# Substitutions in a nanobody against the terminase small subunit

The target is the terminase small subunit from Mannheimia.

Target sequence: MPRIRTETLTEKQEAFCIAYLECGNILKAYQSVNTGSMKPHSMRARASEMMNDYRVFNELKQLIRARKAKGERLPKFRKGSLMAEWLESNNLKNDP

Starting nanobody, numbered sequentially along the chain: EVQLVESGGGLVRAGGSLRLSCAASLRSSSSEILNMGWFRQDPGKEREFVAAIATETGRTSYPDSVKGRFTISKDNARNAVYLQMNNLKPEDTAVYYCAVPVPRPGEDEPRYYWGQGTQVTVSS

Here is the predicted structure of the unmutated complex.
Amino acid sequence: MPRIRTETLTEKQEAFCIAYLECGNILKAYQSVNTGSMKPHSMRARASEMMNDYRVFNELKQLIRARKAKGERLPKFRKGSLMAEWLESNNLKNDP
Amino acid sequence: EVQLVESGGGLVRAGGSLRLSCAASLRSSSSEILNMGWFRQDPGKEREFVAAIATETGRTSYPDSVKGRFTISKDNARNAVYLQMNNLKPEDTAVYYCAVPVPRPGEDEPRYYWGQGTQVTVSS
């Protein structure tokens, strides 16, 4: 019988990655996948926690590499953010 | 502005243990640290995610390569994070960096601050 993996992205995590790559903003991306009402502080904390997850980070890297391979543009990530620094160190920024 | 103080690296034989420490000091007491973590990098390679912890919930994240061997923990009163590294392997040799996202006033996205790095060397 095939082995079923138990350590995968959740549907919410996957949707977050897609939204983040569209807008370049962790709070806006988190809001788009979170339908409940939430205090601003809690929203910031949850969005930050989402970004600091190994599965999310790996998925974002894979999606970015796929977009670059297809010649697609990336959103402008905020300077000093995790993904902005990762893009810079890997020479993956949008062409001028 | 954030200052990071890292410690705990060194040389150890395979199978050994090390404990890394990182304390963040904030210029303003009104700033919040929502997450802390560790990355590592070998010369010529991509910086690699090692561990992260949410400061409010204590939820953690690890890649499979370190899961079960490394444990991240926090001390919120000191804005500090620790990485206990057990059963070290030569593949764990790298410079380890503390990573602290700090919210910027009036902005939605935090800026990541990084320590200067601490060398961990695991001999066979």
């Amino acid at each position: 019988m095939p082995r079923i993996r138990t350590e995968t992205l959740t549907e919410k995590q996957e949707a977050f990655c897609i939204a983040y790559l569209e807008c370049g903003n962790i709070l806006k991306a988190y809001q788009s996948v979170n339908t409940g009402s939430m205090k601003p502080h809690s929203m910031r904390a949850r969005a930050s926690e989402m970004m600091n997850d190994y599965r999310v980070f790996n998925e974002l890297k894979q999606l970015i590499r796929a977009r670059k391979a297809k010649g697609e543009r990336l959103p402008k990530f905020r300077k000093g953010s995790l993904m902005a620094e990762w893009l810079e160190s890997n020479n993956l920024k949008n062409d001028p | 502005e954030v200052q990071l103080v890292e410690s705990g690296g060194g040389l150890v034989r395979a199978g050994g243990s090390l404990r890394l420490s990182c304390a963040a000091s904030l210029r303003s007491s009104s700033s919040e640290i929502l997450n802390m973590g560790w990355f590592r990098q070998d010369p010529g390679k991509e910086r690699e995610f090692v561990a992260a912890i949410a400061t409010e919930t204590g939820r953690t994240s690890y890649p499979d390569s370190v899961k079960g061997r490394f444990t991240i923990s926090k001390d919120n009163a000191r804005n500090a994070v620790y990485l206990q590294m057990n059963n070290l392997k030569p593949e764990d040799t790298a410079v380890y960096y503390c990573a602290v996202p700090v919210p910027r006033p009036g902005e939605d996205e935090p800026r990541y601050y990084w320590g200067q790095g601490t060398q961990v060397t695991v001999s066979s």

All structures and changes in binding described here are predictions, not measurements.

## Ser61→Gln/Asp108→Met

Binder Ser61, in CDR2, lies against target Asp53 and hydrogen-bonds to the Tyr54 backbone. Asp108, in CDR3, hydrogen-bonds to target Asn25 and touches Leu27.

This candidate is thought to be less able to bind, so the starting design remains the baseline. Gln61 keeps the Asp53 contact and Met108 rests on target Arg78, but both hydrogen bonds disappear. Either loss could explain the decline.

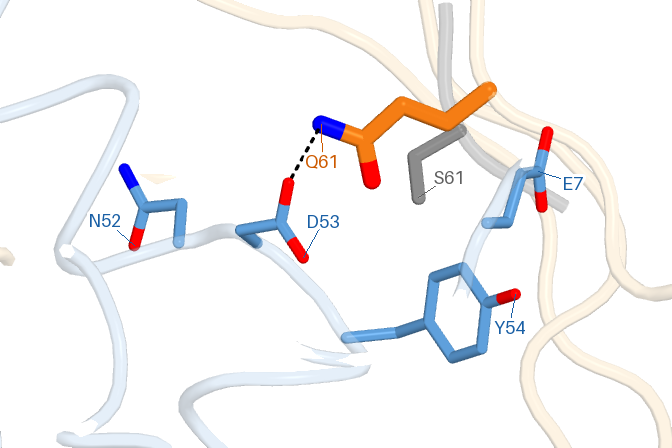
Ser61→Gln, with the old side chain gray, the new one orange, and target Glu7, Asn52, Asp53 and Tyr54 blue. In every panel, a dashed line is a polar contact in that particular model; only those that persist from model to model count as bonds in the text.

## Pro103→Asp/Glu109→Asp

In CDR3, Pro103 has no stable target contact. Glu109 hydrogen-bonds to target Tyr20 and the Ile26 backbone, and touches Ile26, Arg78 and Ser81.

With these substitutions, the binder likely ranks above the baseline, and it replaces it. The shorter Asp109 gives up Tyr20 and Ser81, keeps the other contacts and adds target Asn25, while Asp103 grazes target Arg44. Target Arg78 switches its salt bridge from binder Glu107 to Asp108 and no longer sits near binder Arg104. Reduced repulsion may help, but neither substitution can be credited alone.

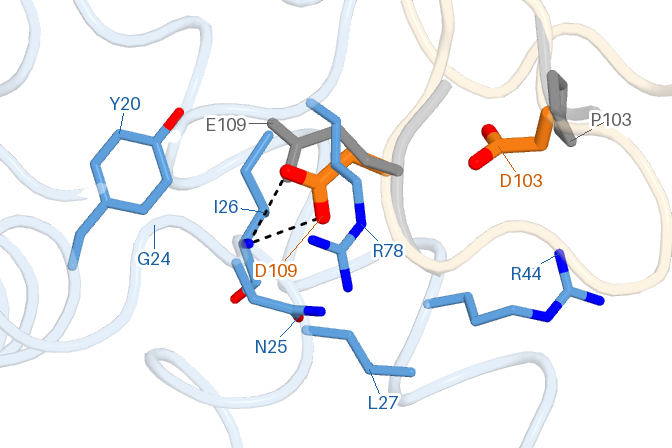
Pro103→Asp/Glu109→Asp, with target Tyr20, Asn25, Ile26, Arg44 and Arg78.

## Ala54→Gly

Ala54, in CDR2, rests against target Glu49.

The glycine form is predicted to perform on a par with the baseline and is not kept. Gly54 loses the contact, but binder Thr57 gains a hydrogen bond to Glu49, which may compensate.

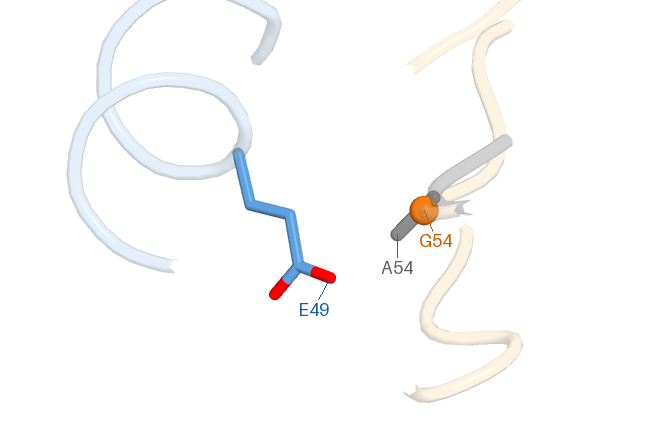
Ala54→Gly, with target Glu49.

## Leu34→Gly/Asp109→Gly

Leu34, in CDR1, lies against target Arg44 and Ala45. Binder Asp109 touches target Asn25, Ile26 and Arg78 and bonds to the Ile26 backbone.

This candidate is thought to be far less able to bind and is dropped. The binder cannot be placed confidently, so its contacts are unknown. Two glycines plausibly remove packing and loosen both loops.

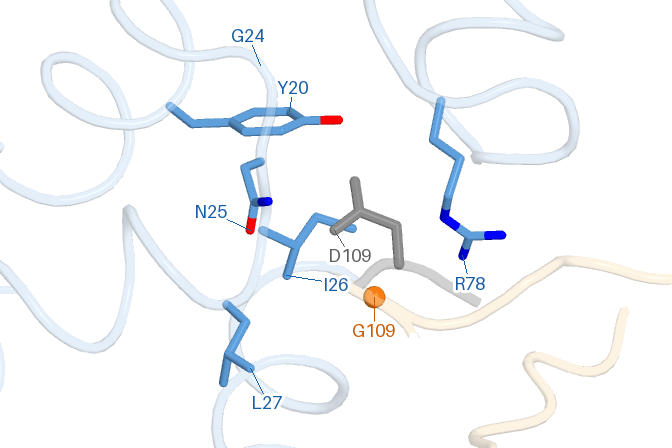
Asp109→Gly, with target Tyr20, Asn25, Ile26 and Arg78.

## Arg59→Ser

Arg59, in CDR2, packs against target Glu49 and forms a salt bridge with it, though it also lies near the target's positive Arg46.

With serine, the binder likely ranks far below the baseline, which stands. Ser59 makes no lasting contact, suggesting that the attraction to Glu49 outweighs any repulsion from Arg46.

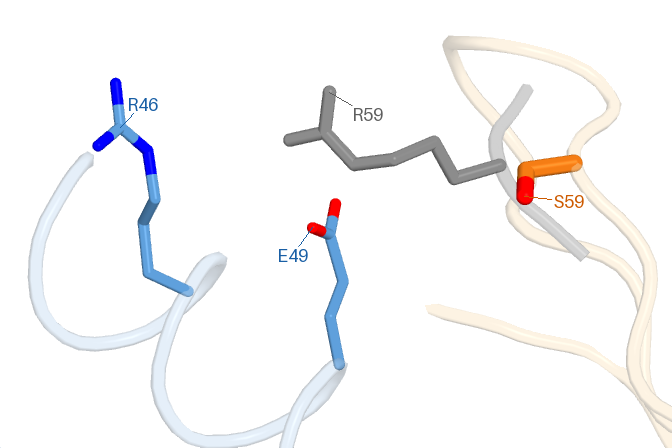
Arg59→Ser, with target Arg46 and Glu49.

## Arg59→Gln

Binder Arg59, the partner of target Glu49, now becomes glutamine, which is longer than serine but also neutral.

This form is predicted to perform far worse than the baseline and is set aside. Gln59 finds no stable partner, and the binder docks differently. Length and polarity apparently cannot replace arginine's charged tip.

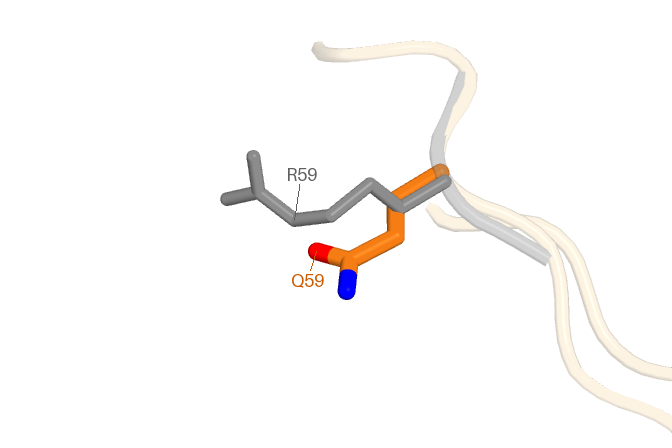
Arg59→Gln, with the old binder laid onto the new pose and no target residue near enough to draw.

## Ser61→Thr

Binder Ser61 touches target Asp53 and bonds to the Tyr54 backbone. Threonine keeps the hydroxyl and adds a methyl group.

The substitution is thought to leave the binder far less able to bind, so serine stays. Thr61 loses the hydrogen bond and only brushes Asp53, while framework Phe49 parts from target Asp53 and Phe57. The site seems too tight for a branched side chain.

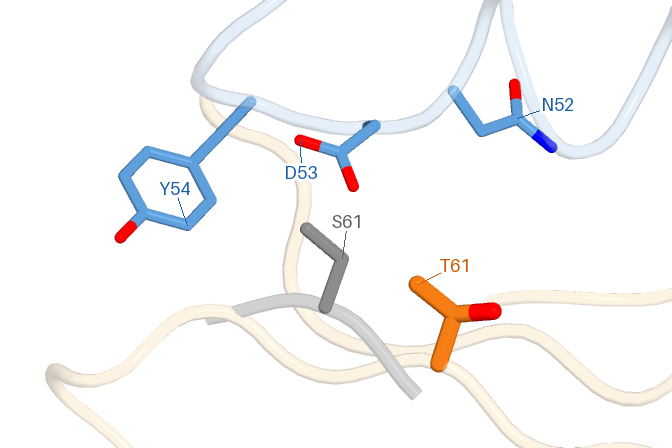
Ser61→Thr, with target Asn52, Asp53 and Tyr54.

## Asp108→Ser

Binder Asp108 touches and hydrogen-bonds to target Asn25, and forms a salt bridge with Arg78.

With serine, the binder likely ranks above the baseline, and the substitution is carried forward. Ser108 hydrogen-bonds to both partners. A small neutral group may satisfy them with a lower cost of shedding water, and with less charge crowding between binder Glu107 and Asp109.

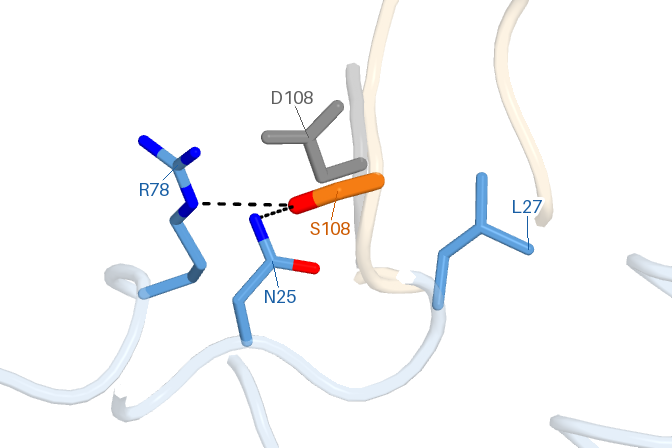
Asp108→Ser, with target Asn25, Leu27 and Arg78.

## Arg59→Phe

An aromatic ring replaces binder Arg59, which still pairs with target Glu49.

This form is predicted to perform worse than the baseline and is not adopted. The pose shifts, putting Phe59 against target Ala19, Glu22, Cys23, Lys28 and Ser32. The new packing apparently does not make up for losing the salt bridge and the original fit.

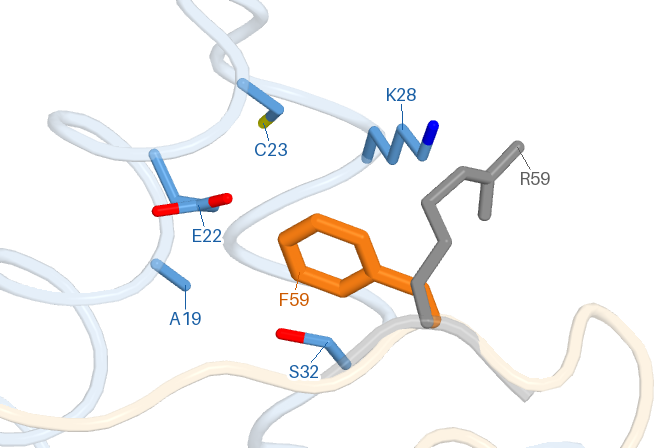
Arg59→Phe, with the old binder laid onto the new pose, beside target Ala19, Glu22, Cys23, Lys28 and Ser32.

## Thr57→Glu/Arg59→Ser

In CDR2, Thr57 just grazes target Glu49, the salt-bridge partner of binder Arg59.

This candidate is thought to be far less able to bind and is discarded. Glu57 forms a salt bridge with target Arg46 but sits near the negative Glu49, which Ser59 hardly reaches. Arg59→Ser is already costly alone, and the new bridge does not rescue it.

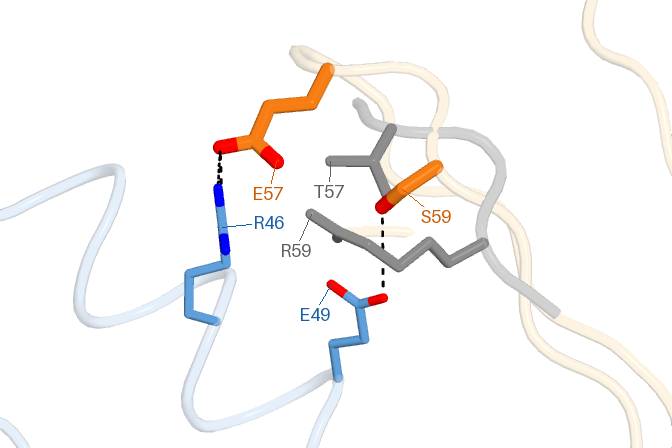
Thr57→Glu/Arg59→Ser, with target Arg46 and Glu49.

## Glu56→Asp/Ser108→Trp

Glu56, in CDR2, hydrogen-bonds to target His41, and binder Ser108 to target Asn25 and Arg78.

With this pair, the binder likely ranks below the baseline, which is retained. Asp56 trades His41 for a salt bridge with target Arg46, and Trp108 lies against Asn25 and Arg78 without hydrogen-bonding to them. Lost hydrogen bonds at either position may be responsible.

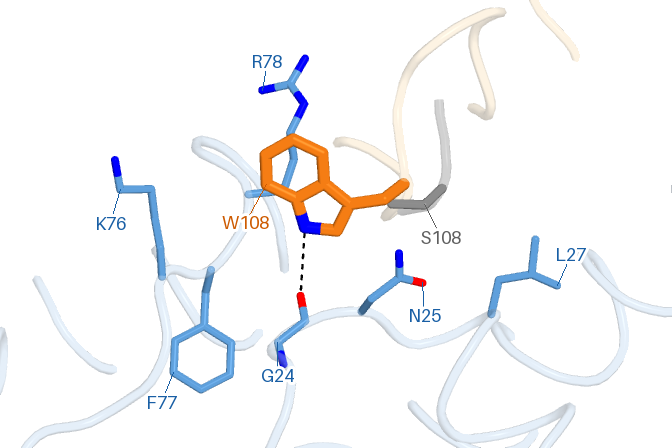
Ser108→Trp, with target Asn25, Leu27, Lys76, Phe77 and Arg78.

## Asp103→Glu/Arg111→Tyr

In the baseline's CDR3, Asp103 has no persistent contact and Arg111 rests on target Gly80.

This form is predicted to perform better and becomes the baseline. Tyr111 covers target Lys79 as well as Gly80, while Glu103 only skims target Arg44 and Ser48. The ring's broader packing is a plausible cause, though this candidate does not separate the two substitutions.

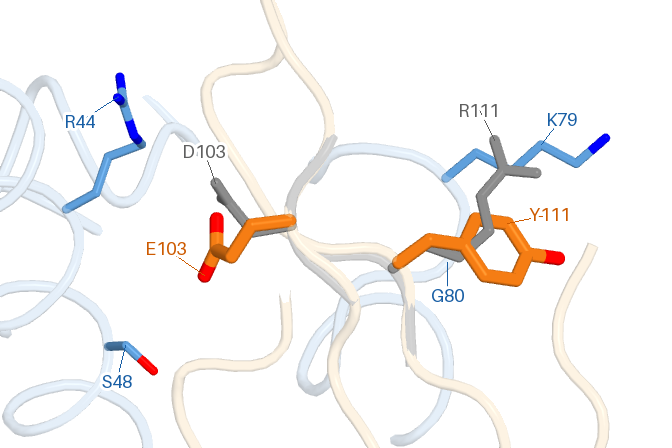
Asp103→Glu/Arg111→Tyr, with target Arg44, Ser48, Lys79 and Gly80.

## Asn35→Tyr/Asp109→Phe

Asn35, in CDR1, touches target Asn52. Binder Asp109 bonds to the target's Ile26 backbone and lies against Ile26 and Arg78.

The pair is thought to leave the binder far less able to bind and is not kept. No reliable pose emerges, so contacts cannot explain the result. Either ring may be too large for its site.

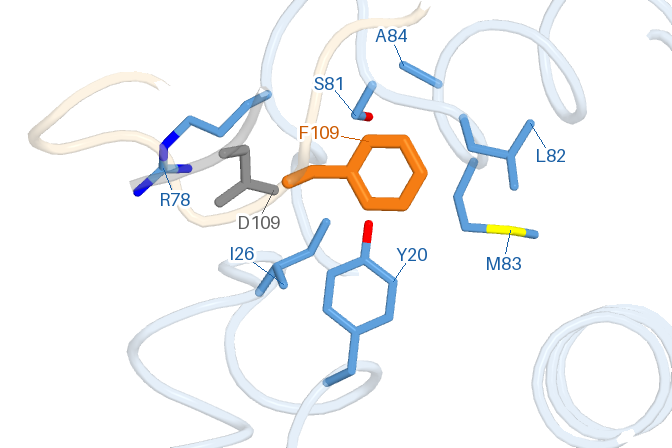
Asp109→Phe, with the variant laid onto the earlier pose, near target Tyr20, Ile26, Arg78 and Ser81.

## Thr57→Ala/Asp109→Gly

Binder Thr57 brushes target Glu49, while binder Asp109 holds CDR3 against target Ile26 and Arg78.

With both side chains trimmed, the binder likely ranks far below the baseline, which stands. Ala57 has no stable contact. Gly109 makes a backbone hydrogen bond with Arg78 but loses Ile26, and binder Ser108 loses its bond to target Asn25. Since Thr57 touches so little, the glycine is the likelier cause, although it is not tested alone.

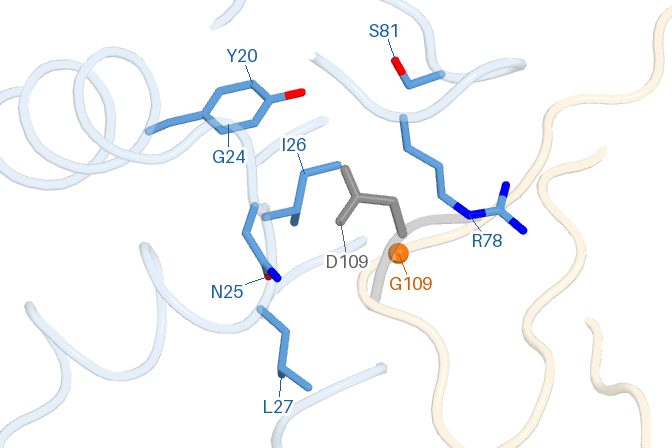
Asp109→Gly, with target Asn25, Ile26, Arg78 and Ser81.

## Asn35→Phe/Ala54→His

Binder Asn35 and Ala54 sit against one target helix, at Asn52 and Glu49 respectively.

This form is predicted to perform far worse than the baseline and is dropped. Phe35 spreads over target Ser48, Glu49 and Asn52, but His54 finds no lasting partner, and framework Glu46 loses its hydrogen bond to target Trp86. The added bulk may hold the surfaces apart.

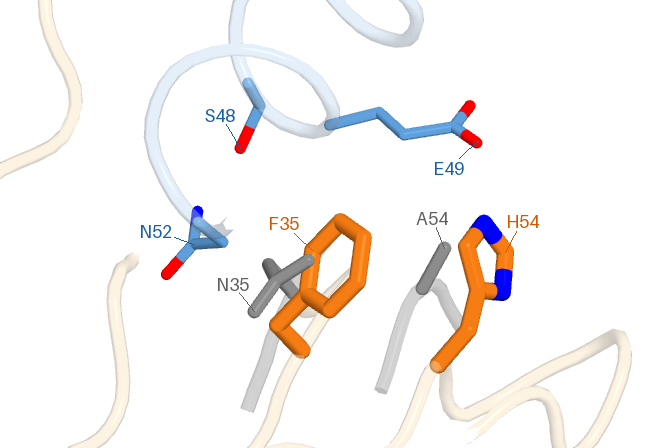
Asn35→Phe/Ala54→His, with target Ser48, Glu49 and Asn52.

## Tyr111→Gln

Binder Tyr111 lies across target Lys79 and Gly80.

Glutamine is thought to leave the binder less able to bind, so tyrosine stays. Gln111 reaches only Gly80. This single substitution supports the idea that the ring's contact with Lys79 is useful.

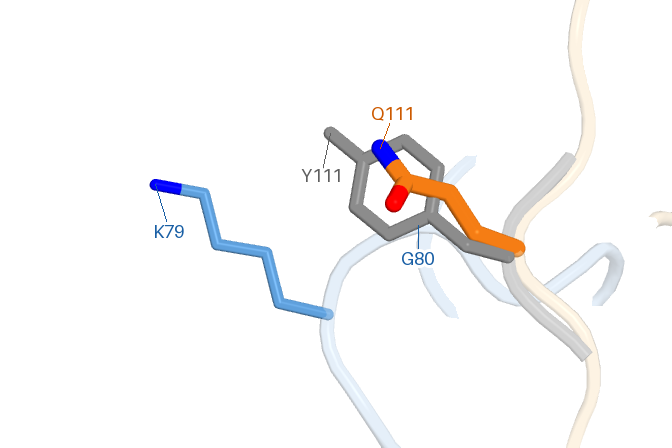
Tyr111→Gln, with target Lys79 and Gly80.

## Asn35→Leu/Ser108→Arg

Binder Asn35 touches target Asn52, and binder Ser108 hydrogen-bonds to target Asn25.

With these substitutions, the binder likely ranks below the baseline, and neither is kept. Leu35 contacts target Glu49 and Asn52. Arg108 leaves Asn25, bonds to the target backbone at Gly24 and Lys76, and touches Arg78. Meanwhile binder Phe49 and Ala52 lose packing, so the local gains may come at the expense of the central fit.

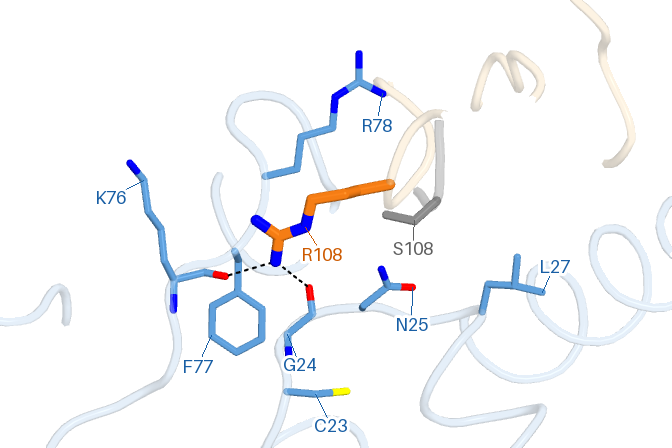
Ser108→Arg, with target Gly24, Asn25, Lys76 and Arg78.

## Asn35→Ser/Tyr111→Arg

Binder Asn35 meets target Asn52, while binder Tyr111 covers target Lys79 and Gly80.

This form is predicted to perform far worse than the baseline and is set aside. Ser35 makes no lasting contact, Arg111 touches only Gly80, and framework Phe39 and Phe49 both lose target Phe57. Earlier baselines tolerate Arg111, which suggests that shortening residue 35 adds to the damage.

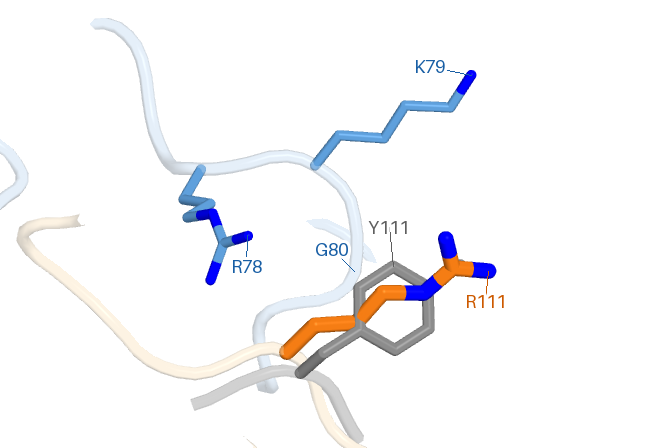
Tyr111→Arg, with target Arg78, Lys79 and Gly80.

## The resulting design

The best design carries Pro103→Glu/Asp108→Ser/Glu109→Asp/Arg111→Tyr, all in CDR3. It is predicted to bind far better than the starting nanobody, with a confidently modelled interface.

Final sequence: EVQLVESGGGLVRAGGSLRLSCAASLRSSSSEILNMGWFRQDPGKEREFVAAIATETGRTSYPDSVKGRFTISKDNARNAVYLQMNNLKPEDTAVYYCAVPVERPGESDPYYYWGQGTQVTVSS

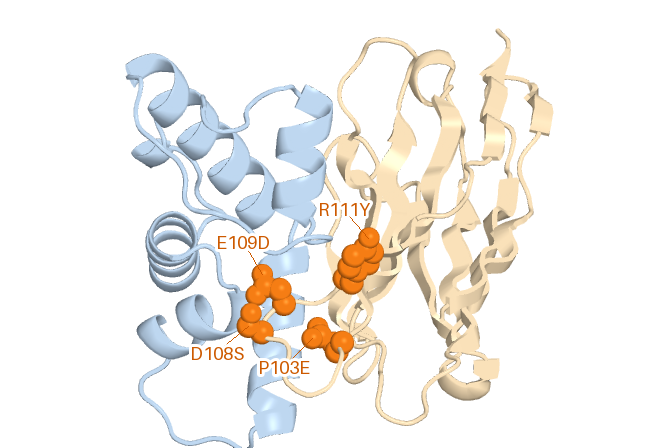
The final complex, with the target pale blue, the binder pale orange and the side chains that differ from the start as orange spheres.

## What this target wants from a binder

The predictions favor an undisturbed aromatic core. Binder Phe39, Phe49, Tyr112 and Trp114 together cover target Asn52 to Tyr54, Phe57 and Leu82, while binder Glu46 pairs with target Lys61 and Arg65. These binder positions are never substituted, but many weaker candidates lose Phe49 contacts.

Around the core, the predictions favor close fit over bulk: serine at 61 for the target's Tyr54 backbone, asparagine at 35 against target Asn52, and alanine or glycine at 54. Arginine at 59 beats every replacement tried, probably through target Glu49, although that salt bridge is not a stable contact in the final model.

In CDR3, they favor a small hydrogen-bonding residue at 108 for target Asn25, aspartate at 109 for the target's Ile26 backbone, and tyrosine at 111 over target Lys79 and Gly80. The evidence for positions 35 and 109 comes only from paired substitutions.

The predictions disfavor branching or extra length at 61, loss of charge at 59, and combinations that put glycine at 109 or large side chains at 35, 108 or 109. New local contacts seem to count for little when the core loses its packing.